Biochemist: The target is a cyclic nucleotide-binding domain-containing protein from an Acidimicrobiia bacterium: MRHKDAKLELLRAVPLFANLDDGELADVGRHADEVSVGEGKVLVTQDTSGNSFYVIIEGRADVMKDGQKLAELGDGDFLGEMALLEDLPRSATVVTTAPTRVLEMHRRDFSSVLDSAPHLARKMLATLAHRLRHADEQLVT

The starting design is a nanobody, numbered sequentially along its chain: QVQLQESGGGLVQAGGSLRLSCAVSGITISTAIMYWYRQAPGKQRELVAIISRSGGTDYADSAKGRFTISRDNTKNTVYLQMDNLKPEDTAVYYCNAVRGKDSYWGQGTQVTVSS

A model of the two together, with the target as the first chain:
Amino acid sequence: MRHKDAKLELLRAVPLFANLDDGELADVGRHADEVSVGEGKVLVTQDTSGNSFYVIIEGRADVMKDGQKLAELGDGDFLGEMALLEDLPRSATVVTTAPTRVLEMHRRDFSSVLDSAPHLARKMLATLAHRLRHADEQLVT
Amino acid sequence: QVQLQESGGGLVQAGGSLRLSCAVSGITISTAIMYWYRQAPGKQRELVAIISRSGGTDYADSAKGRFTISRDNTKNTVYLQMDNLKPEDTAVYYCNAVRGKDSYWGQGTQVTVSS
Repeated sequence: MRHKDAKLELLRAVPLFANLDDGELADVGRHADEVSVGEGKVLVTQDTSGNSFYVIIEGRADVMKDGQKLAELGDGDFLGEMALLEDLPRSATVVTTAPTRVLEMHRRDFSSVLDSAPHLARKMLATLAHRLRHADEQLVT
Repeated sequence: QVQLQESGGGLVQAGGSLRLSCAVSGITISTAIMYWYRQAPGKQRELVAIISRSGGTDYADSAKGRFTISRDNTKNTVYLQMDNLKPEDTAVYYCNAVRGKDSYWGQGTQVTVSS
């Protein structure tokens, strides 16, 4: 019960899902599974195709590109949002630096949700259009 | 000054084994996340193995089941045991240490696997 409420709040913070109502967010959240990993585990690998999106429930990870640390991720941070929409190579490697619990969502499962609920796709397109209009600030992050 | 020195590379027949070493000075390896990368001619550098500060390990799919990363904190040295080598493993192998925002690289050691 509490995990379901906490899951939805984590997903609500994801920009792609920002305009979803509680019912729509719950529909998306049914395809996000909790996975626990130890320190030193690779969640995504640079230049490989990936089909998973992650939200950190509790933990820490480093974002690495060509062996250089670019950023740290912690509780509530997410990665691979675009992997839900496109099959493109990962731009960086993400390695856990502490025991970490994540929500994992696969693109195939997410695609099934969009196929059954086209209004979600429309809302997400509107969100992406907004982000594109402000891309000079978004591209910095 | 931080220095990483790889050694143990060479020519080996397919199916054979090599053990690479990365001797580190200037930092204590247990305070860094240690990586092995490799780069074949004309290809991008790719992750092979990782060992975390606490000793947790992970591997690229191409290395799982064949390669083992380990470390000896008393010698400040990281190892890569490579078994059942294939011609596709031919590359320069690099040791990399990351501590905070700092990233340090060795000069690499050549591994050549003949069929």

How does it sit?

Structural biologist: CDR2 lies along the target's E39–V42 loop, where binder R53 forms a salt bridge with E39. CDR1 rests against target M64 and T97, while CDR3 and framework residues Y37 and W105 meet the target around G67. All these structures and binding effects are predictions, not measurements.

Biochemist: Binder Y35, in CDR1, leans on target M64. Any predicted binding penalty from Y35M?

Structural biologist: Yes, a penalty. The complex has no reliable pose. Flexible methionine may be a poor substitute for a flat ring against M64.

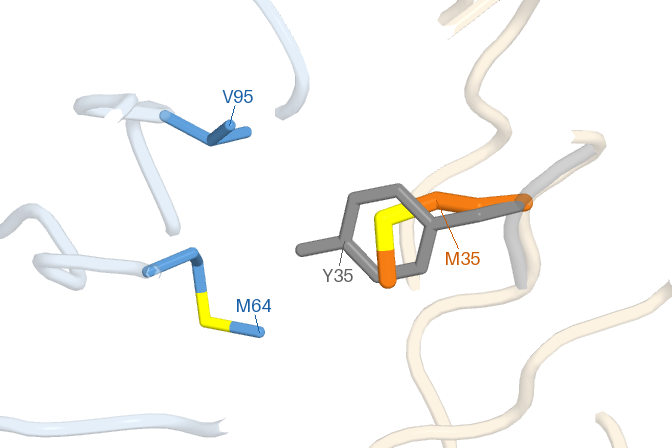
Y35M, laid onto the earlier pose, near target M64 and V95, with the old side chain gray, the new one orange and target residues blue. Dashes in these pictures mark polar contacts in a single prediction; the description keeps to bonds found in a majority of the models.

Biochemist: Before I put Y35R on the order sheet, is replacing that same ring expected to hurt binding?

Structural biologist: Yes, predicted binding suffers badly. The pose is uncertain, and a charge probably suits this hydrophobic patch poorly.

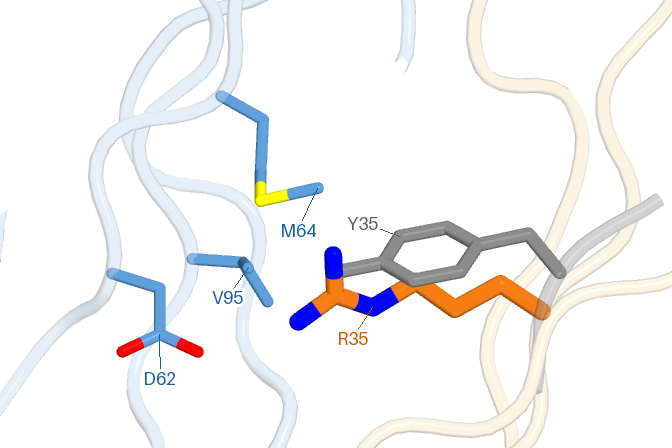
Y35R near target D62, M64 and V95.

Biochemist: In CDR2, T57's backbone hydrogen-bonds to target K41, and D58 lies against target K41 and V42, bonding to V42's backbone. Is T57P/D58I modelled as harmful or helpful?

Structural biologist: Very harmful, with no dependable pose. Proline constrains the backbone and isoleucine lacks a polar side chain, so either could be responsible.

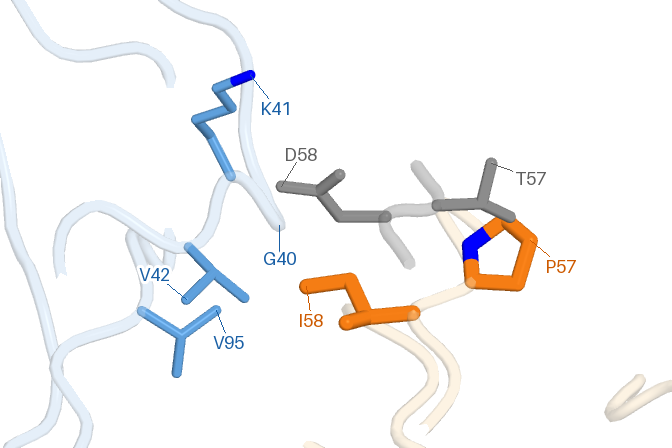
T57P/D58I beside target K41 and V42.

Biochemist: If the template, our best design so far, acquires Y35F at the contact with target M64, which way would binding move?

Structural biologist: Probably nowhere, so the template stays. F35 still meets M64, suggesting the ring matters more than the hydroxyl. The pose shifts, though: binder Y37 and L47 gain contacts with target D66, G67 and D47, while I50 leaves target V95 and S52 leaves target E39.

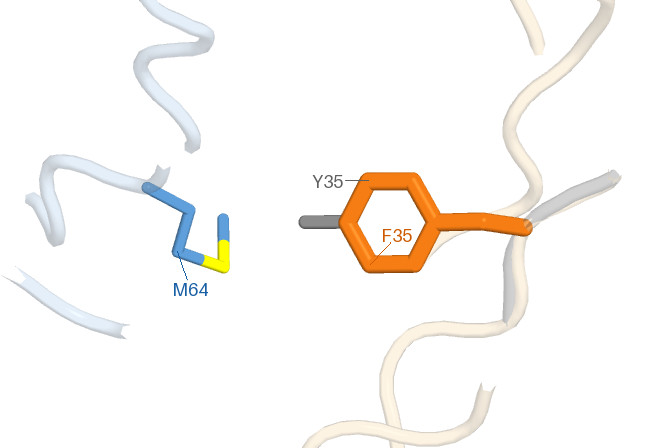
Y35F at target M64, with the old binder laid onto the new pose.

Biochemist: S52, in CDR2, touches and hydrogen-bonds to target E39. Any computed penalty from S52I?

Structural biologist: Yes, a large one. No convincing pose emerges, perhaps because branched isoleucine crowds the target loop.

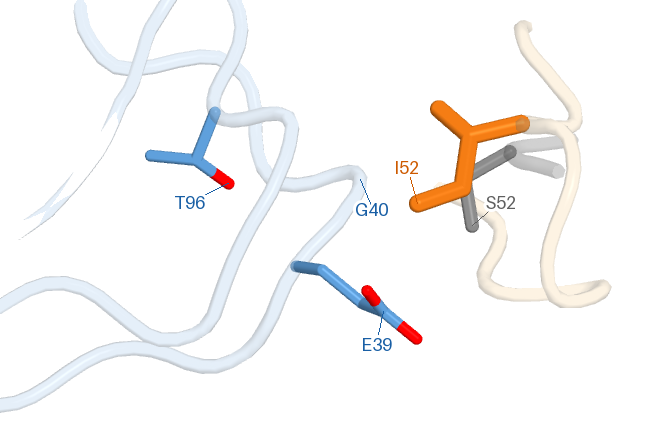
S52I near target E39, G40 and T96.

Biochemist: Before I order Y35R/D58R, changing the contacts with target M64, K41 and V42, does it hurt?

Structural biologist: Yes, predicted binding falls sharply, and the pose is unresolved. Y35R does that alone, so we can't judge D58R, although it would put like charges together at K41.

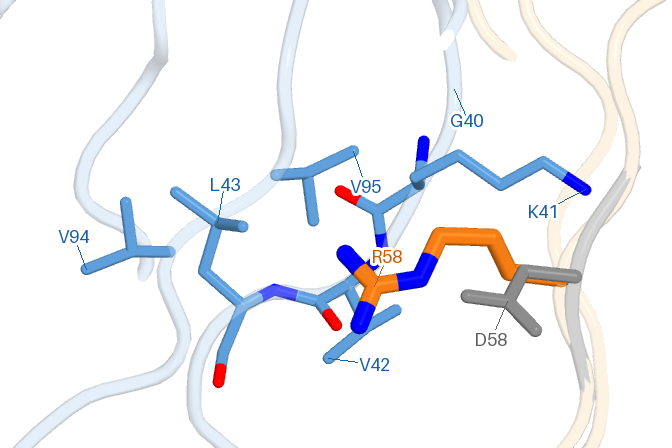
D58R, laid onto the earlier pose, near target K41 and V42.

Biochemist: Is S52A, removing the hydroxyl that bonds to target E39, harmful or helpful?

Structural biologist: Helpful, by prediction, and it becomes the template. A52 still touches E39, and binder R53 gains a backbone hydrogen bond to it. The smaller residue may let the loops settle together.

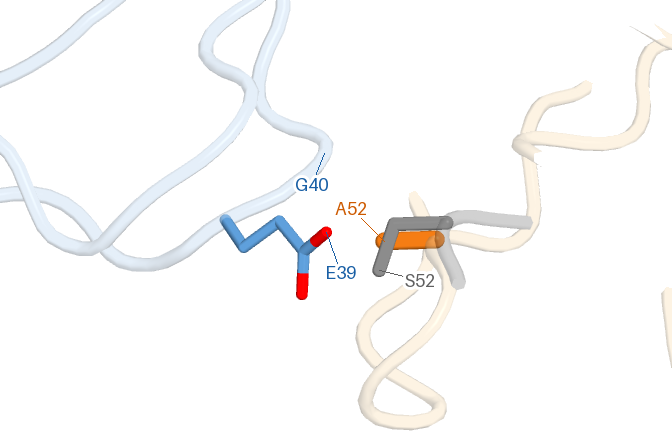
S52A beside target E39 and G40.

Biochemist: Y35 now only grazes target M64 and V95, while D58 still holds target K41 and V42. Where would Y35F/D58Y move binding?

Structural biologist: Far downward, most likely, with no trustworthy pose. Y35F is neutral in the starting design, so I suspect the bulky, uncharged Y58, but it isn't isolated.

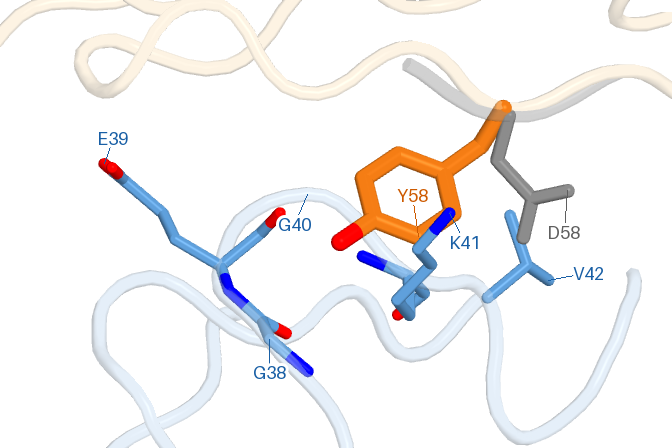
D58Y, laid onto the earlier pose, along target G38 to V42.

Biochemist: S54, in CDR2, hydrogen-bonds to target E39 through backbone and side chain. Any penalty from S54N?

Structural biologist: Yes, a predicted penalty. N54 makes no lasting target contact, and binder R53 loses its backbone bond to E39. Serine's short hydroxyl probably meets the carboxylate in a way a longer amide can't.

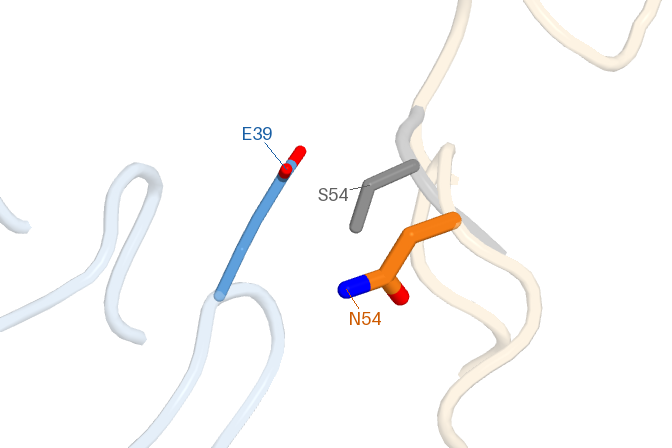
S54N near target E39.

Biochemist: Nearby G56 just brushes target E39. Before I order G56N, does it hurt?

Structural biologist: No, it's predicted to help, and we carry it forward. N56 hydrogen-bonds to E39's backbone, binder I50 gains contact with target G40, and D58 forms a salt bridge with target K41. The added bond plausibly seats CDR2 more snugly.

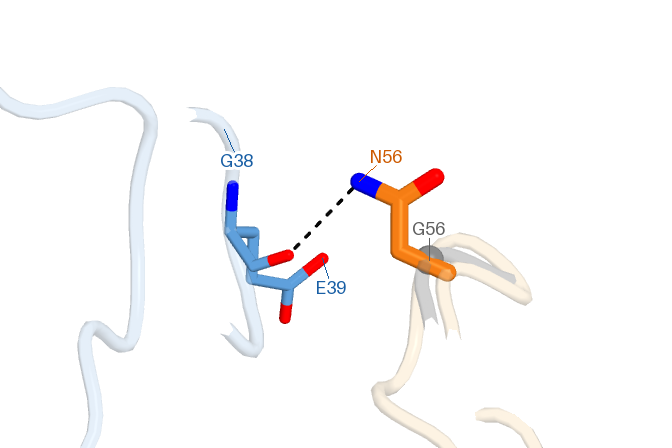
G56N beside target G38 and E39.

Biochemist: A52 rests against target E39. Is A52R harmful or helpful to the modelled complex?

Structural biologist: Very harmful, leaving no credible pose. Arginine complements glutamate in charge, but there seems to be no room for it.

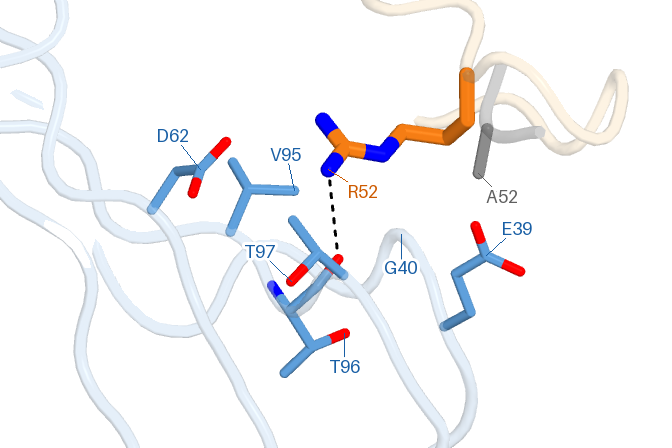
A52R near target E39, G40 and V95 to T97.

Biochemist: Suppose the template acquires Y35F/D58N, altering the ring on target M64 and the salt bridge to target K41. Which way does binding go?

Structural biologist: Steeply downward, most likely, and the placement is uncertain. Asparagine keeps aspartate's shape without its charge, which may be the cost, though F35 could contribute.

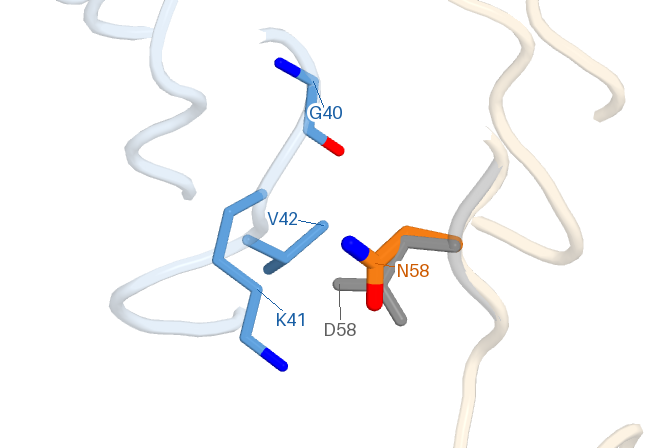
D58N, laid onto the earlier pose, near target K41 and V42.

Biochemist: S54 bonds to target E39, and the backbone of G100, in CDR3, now bonds to target K69. Any penalty from S54Q/G100L?

Structural biologist: Yes, a large predicted one. Both new residues only skim those partners. Binder I33 picks up target E39, but I50 loses target G40. Either lost anchor could explain it.

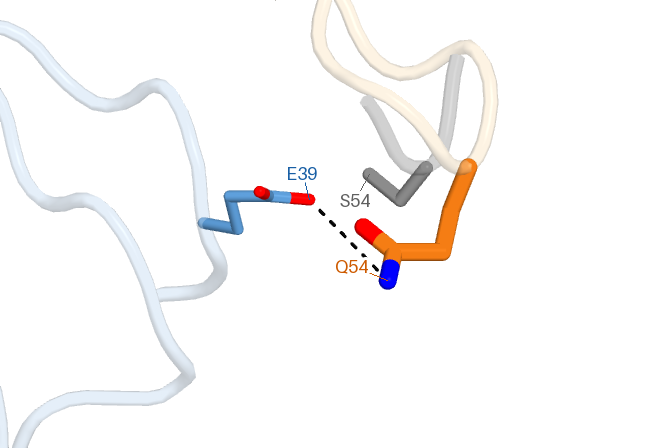
S54Q near target E39.

Biochemist: I33, in CDR1, touches target T97, and D58 holds target K41 and V42. Before I order I33F/D58E, does it hurt?

Structural biologist: Yes, computed binding suffers. F33 touches both target E39 and T97. E58 keeps the salt bridge but loses the bond to V42's backbone, and binder I50 leaves target G40. Glutamate may be too long, or the ring too bulky.

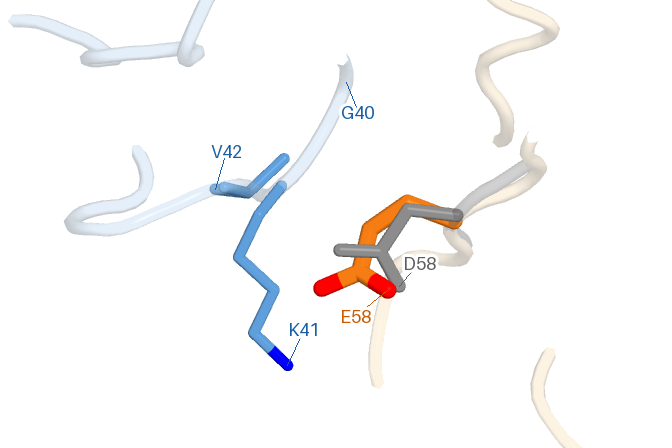
D58E beside target G40, K41 and V42.

Biochemist: I50, in CDR2, sits against target G40 and V95, and N96, at the base of CDR3, grazes target M64 and G67. Is I50V/N96S harmful or helpful?

Structural biologist: Helpful in the prediction, so both join the template. V50 only brushes target G40, V42 and V95, and S96 has no persistent target contact. The contacts don't explain the gain, and neither mutation can take sole credit.

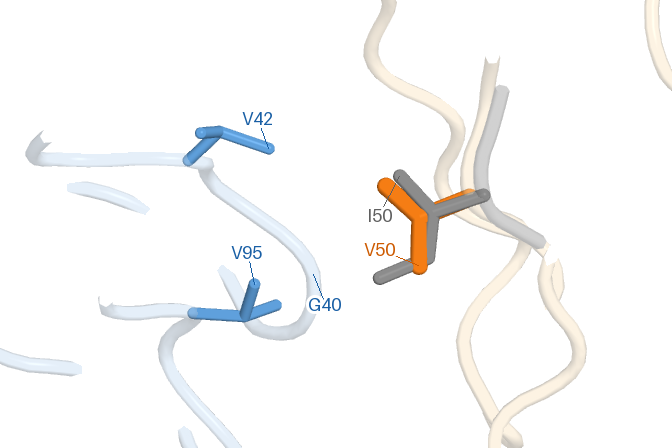
I50V near target G40, V42 and V95.

Biochemist: N56 bonds to the backbone of target E39. Where would N56W move binding?

Structural biologist: Far downward, most likely, with no settled pose. Tryptophan presumably sacrifices that bond and crowds the loop.

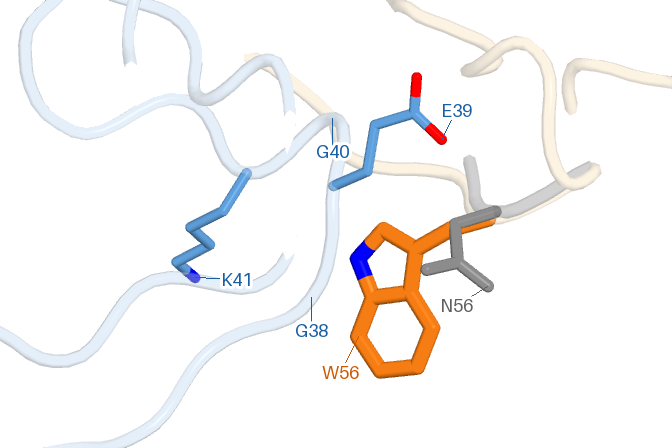
N56W along target G38 to K41.

Biochemist: Any penalty from I33H/D58N, changing the contact with target T97 and the salt bridge to target K41?

Structural biologist: Yes, a large computed one. H33 keeps T97 and hydrogen-bonds to target E39, but binder R53 loses its backbone bond there. N58 keeps its other contacts but loses the salt bridge. Either lost interaction could matter.

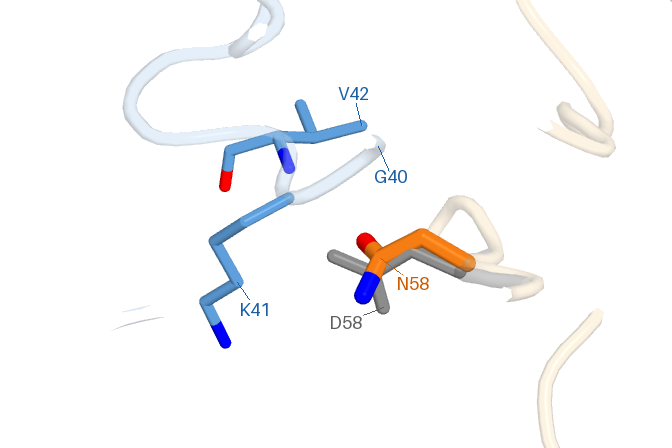
D58N beside target G40, K41 and V42.

Biochemist: Before I order A52T, replacing the methyl against target E39, does it hurt?

Structural biologist: Yes, predicted binding suffers greatly. T52 touches and hydrogen-bonds to E39, yet binder R53 loses its backbone bond. Alanine outperforms serine, threonine, isoleucine and arginine here, suggesting that smallness matters more than an extra bond.

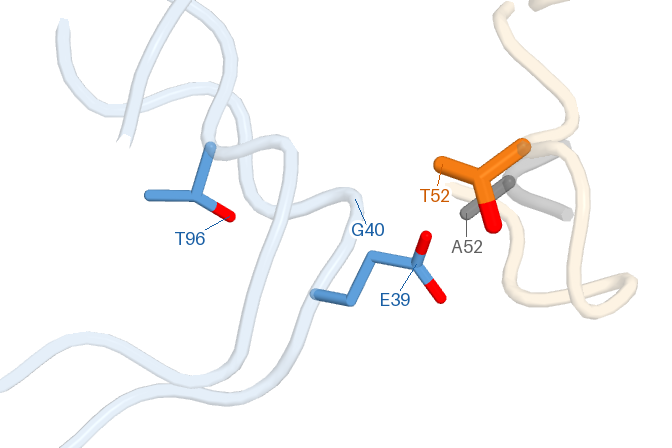
A52T near target E39, G40 and T96.

Biochemist: Which design is best overall?

Structural biologist: The one carrying I50V/S52A/G56N/N96S, predicted to bind far better than the start, with a confidently modelled interface: QVQLQESGGGLVQAGGSLRLSCAVSGITISTAIMYWYRQAPGKQRELVAVIARSGNTDYADSAKGRFTISRDNTKNTVYLQMDNLKPEDTAVYYCSAVRGKDSYWGQGTQVTVSS

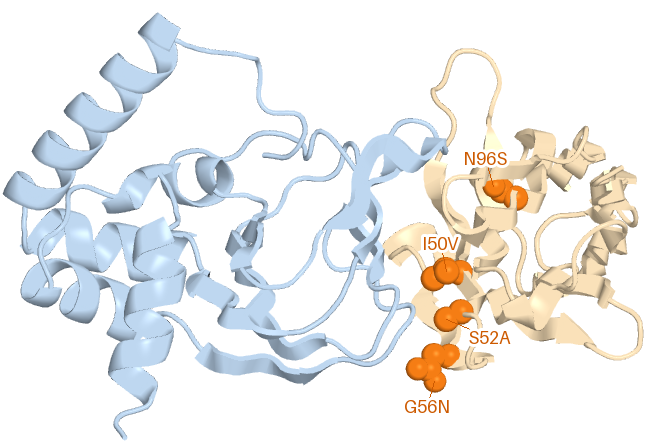
The final complex, target pale blue and binder pale orange, with side chains that differ from the start as orange spheres.

Biochemist: So what does this target want from a binder?

Structural biologist: The predictions favor a close-fitting CDR2 around target E39: tiny alanine at 52, serine at 54 and asparagine at 56 for hydrogen bonds, and R53, never varied, for the salt bridge. They favor keeping D58, short and negative, against target K41 and V42, although it is only ever changed alongside another mutation.

Elsewhere on the binder, they favor an aromatic ring at 35 against target M64, and V50 with S96 as a pair. I33 on target T97, Y37 and W105 on G67, L47 on V42, and V98 and G100 on K69 complete the interface. Avoid bulk at 52 and 56, longer amides at 54, and methionine or arginine at 35. An added contact with E39 is no guarantee of better predicted binding.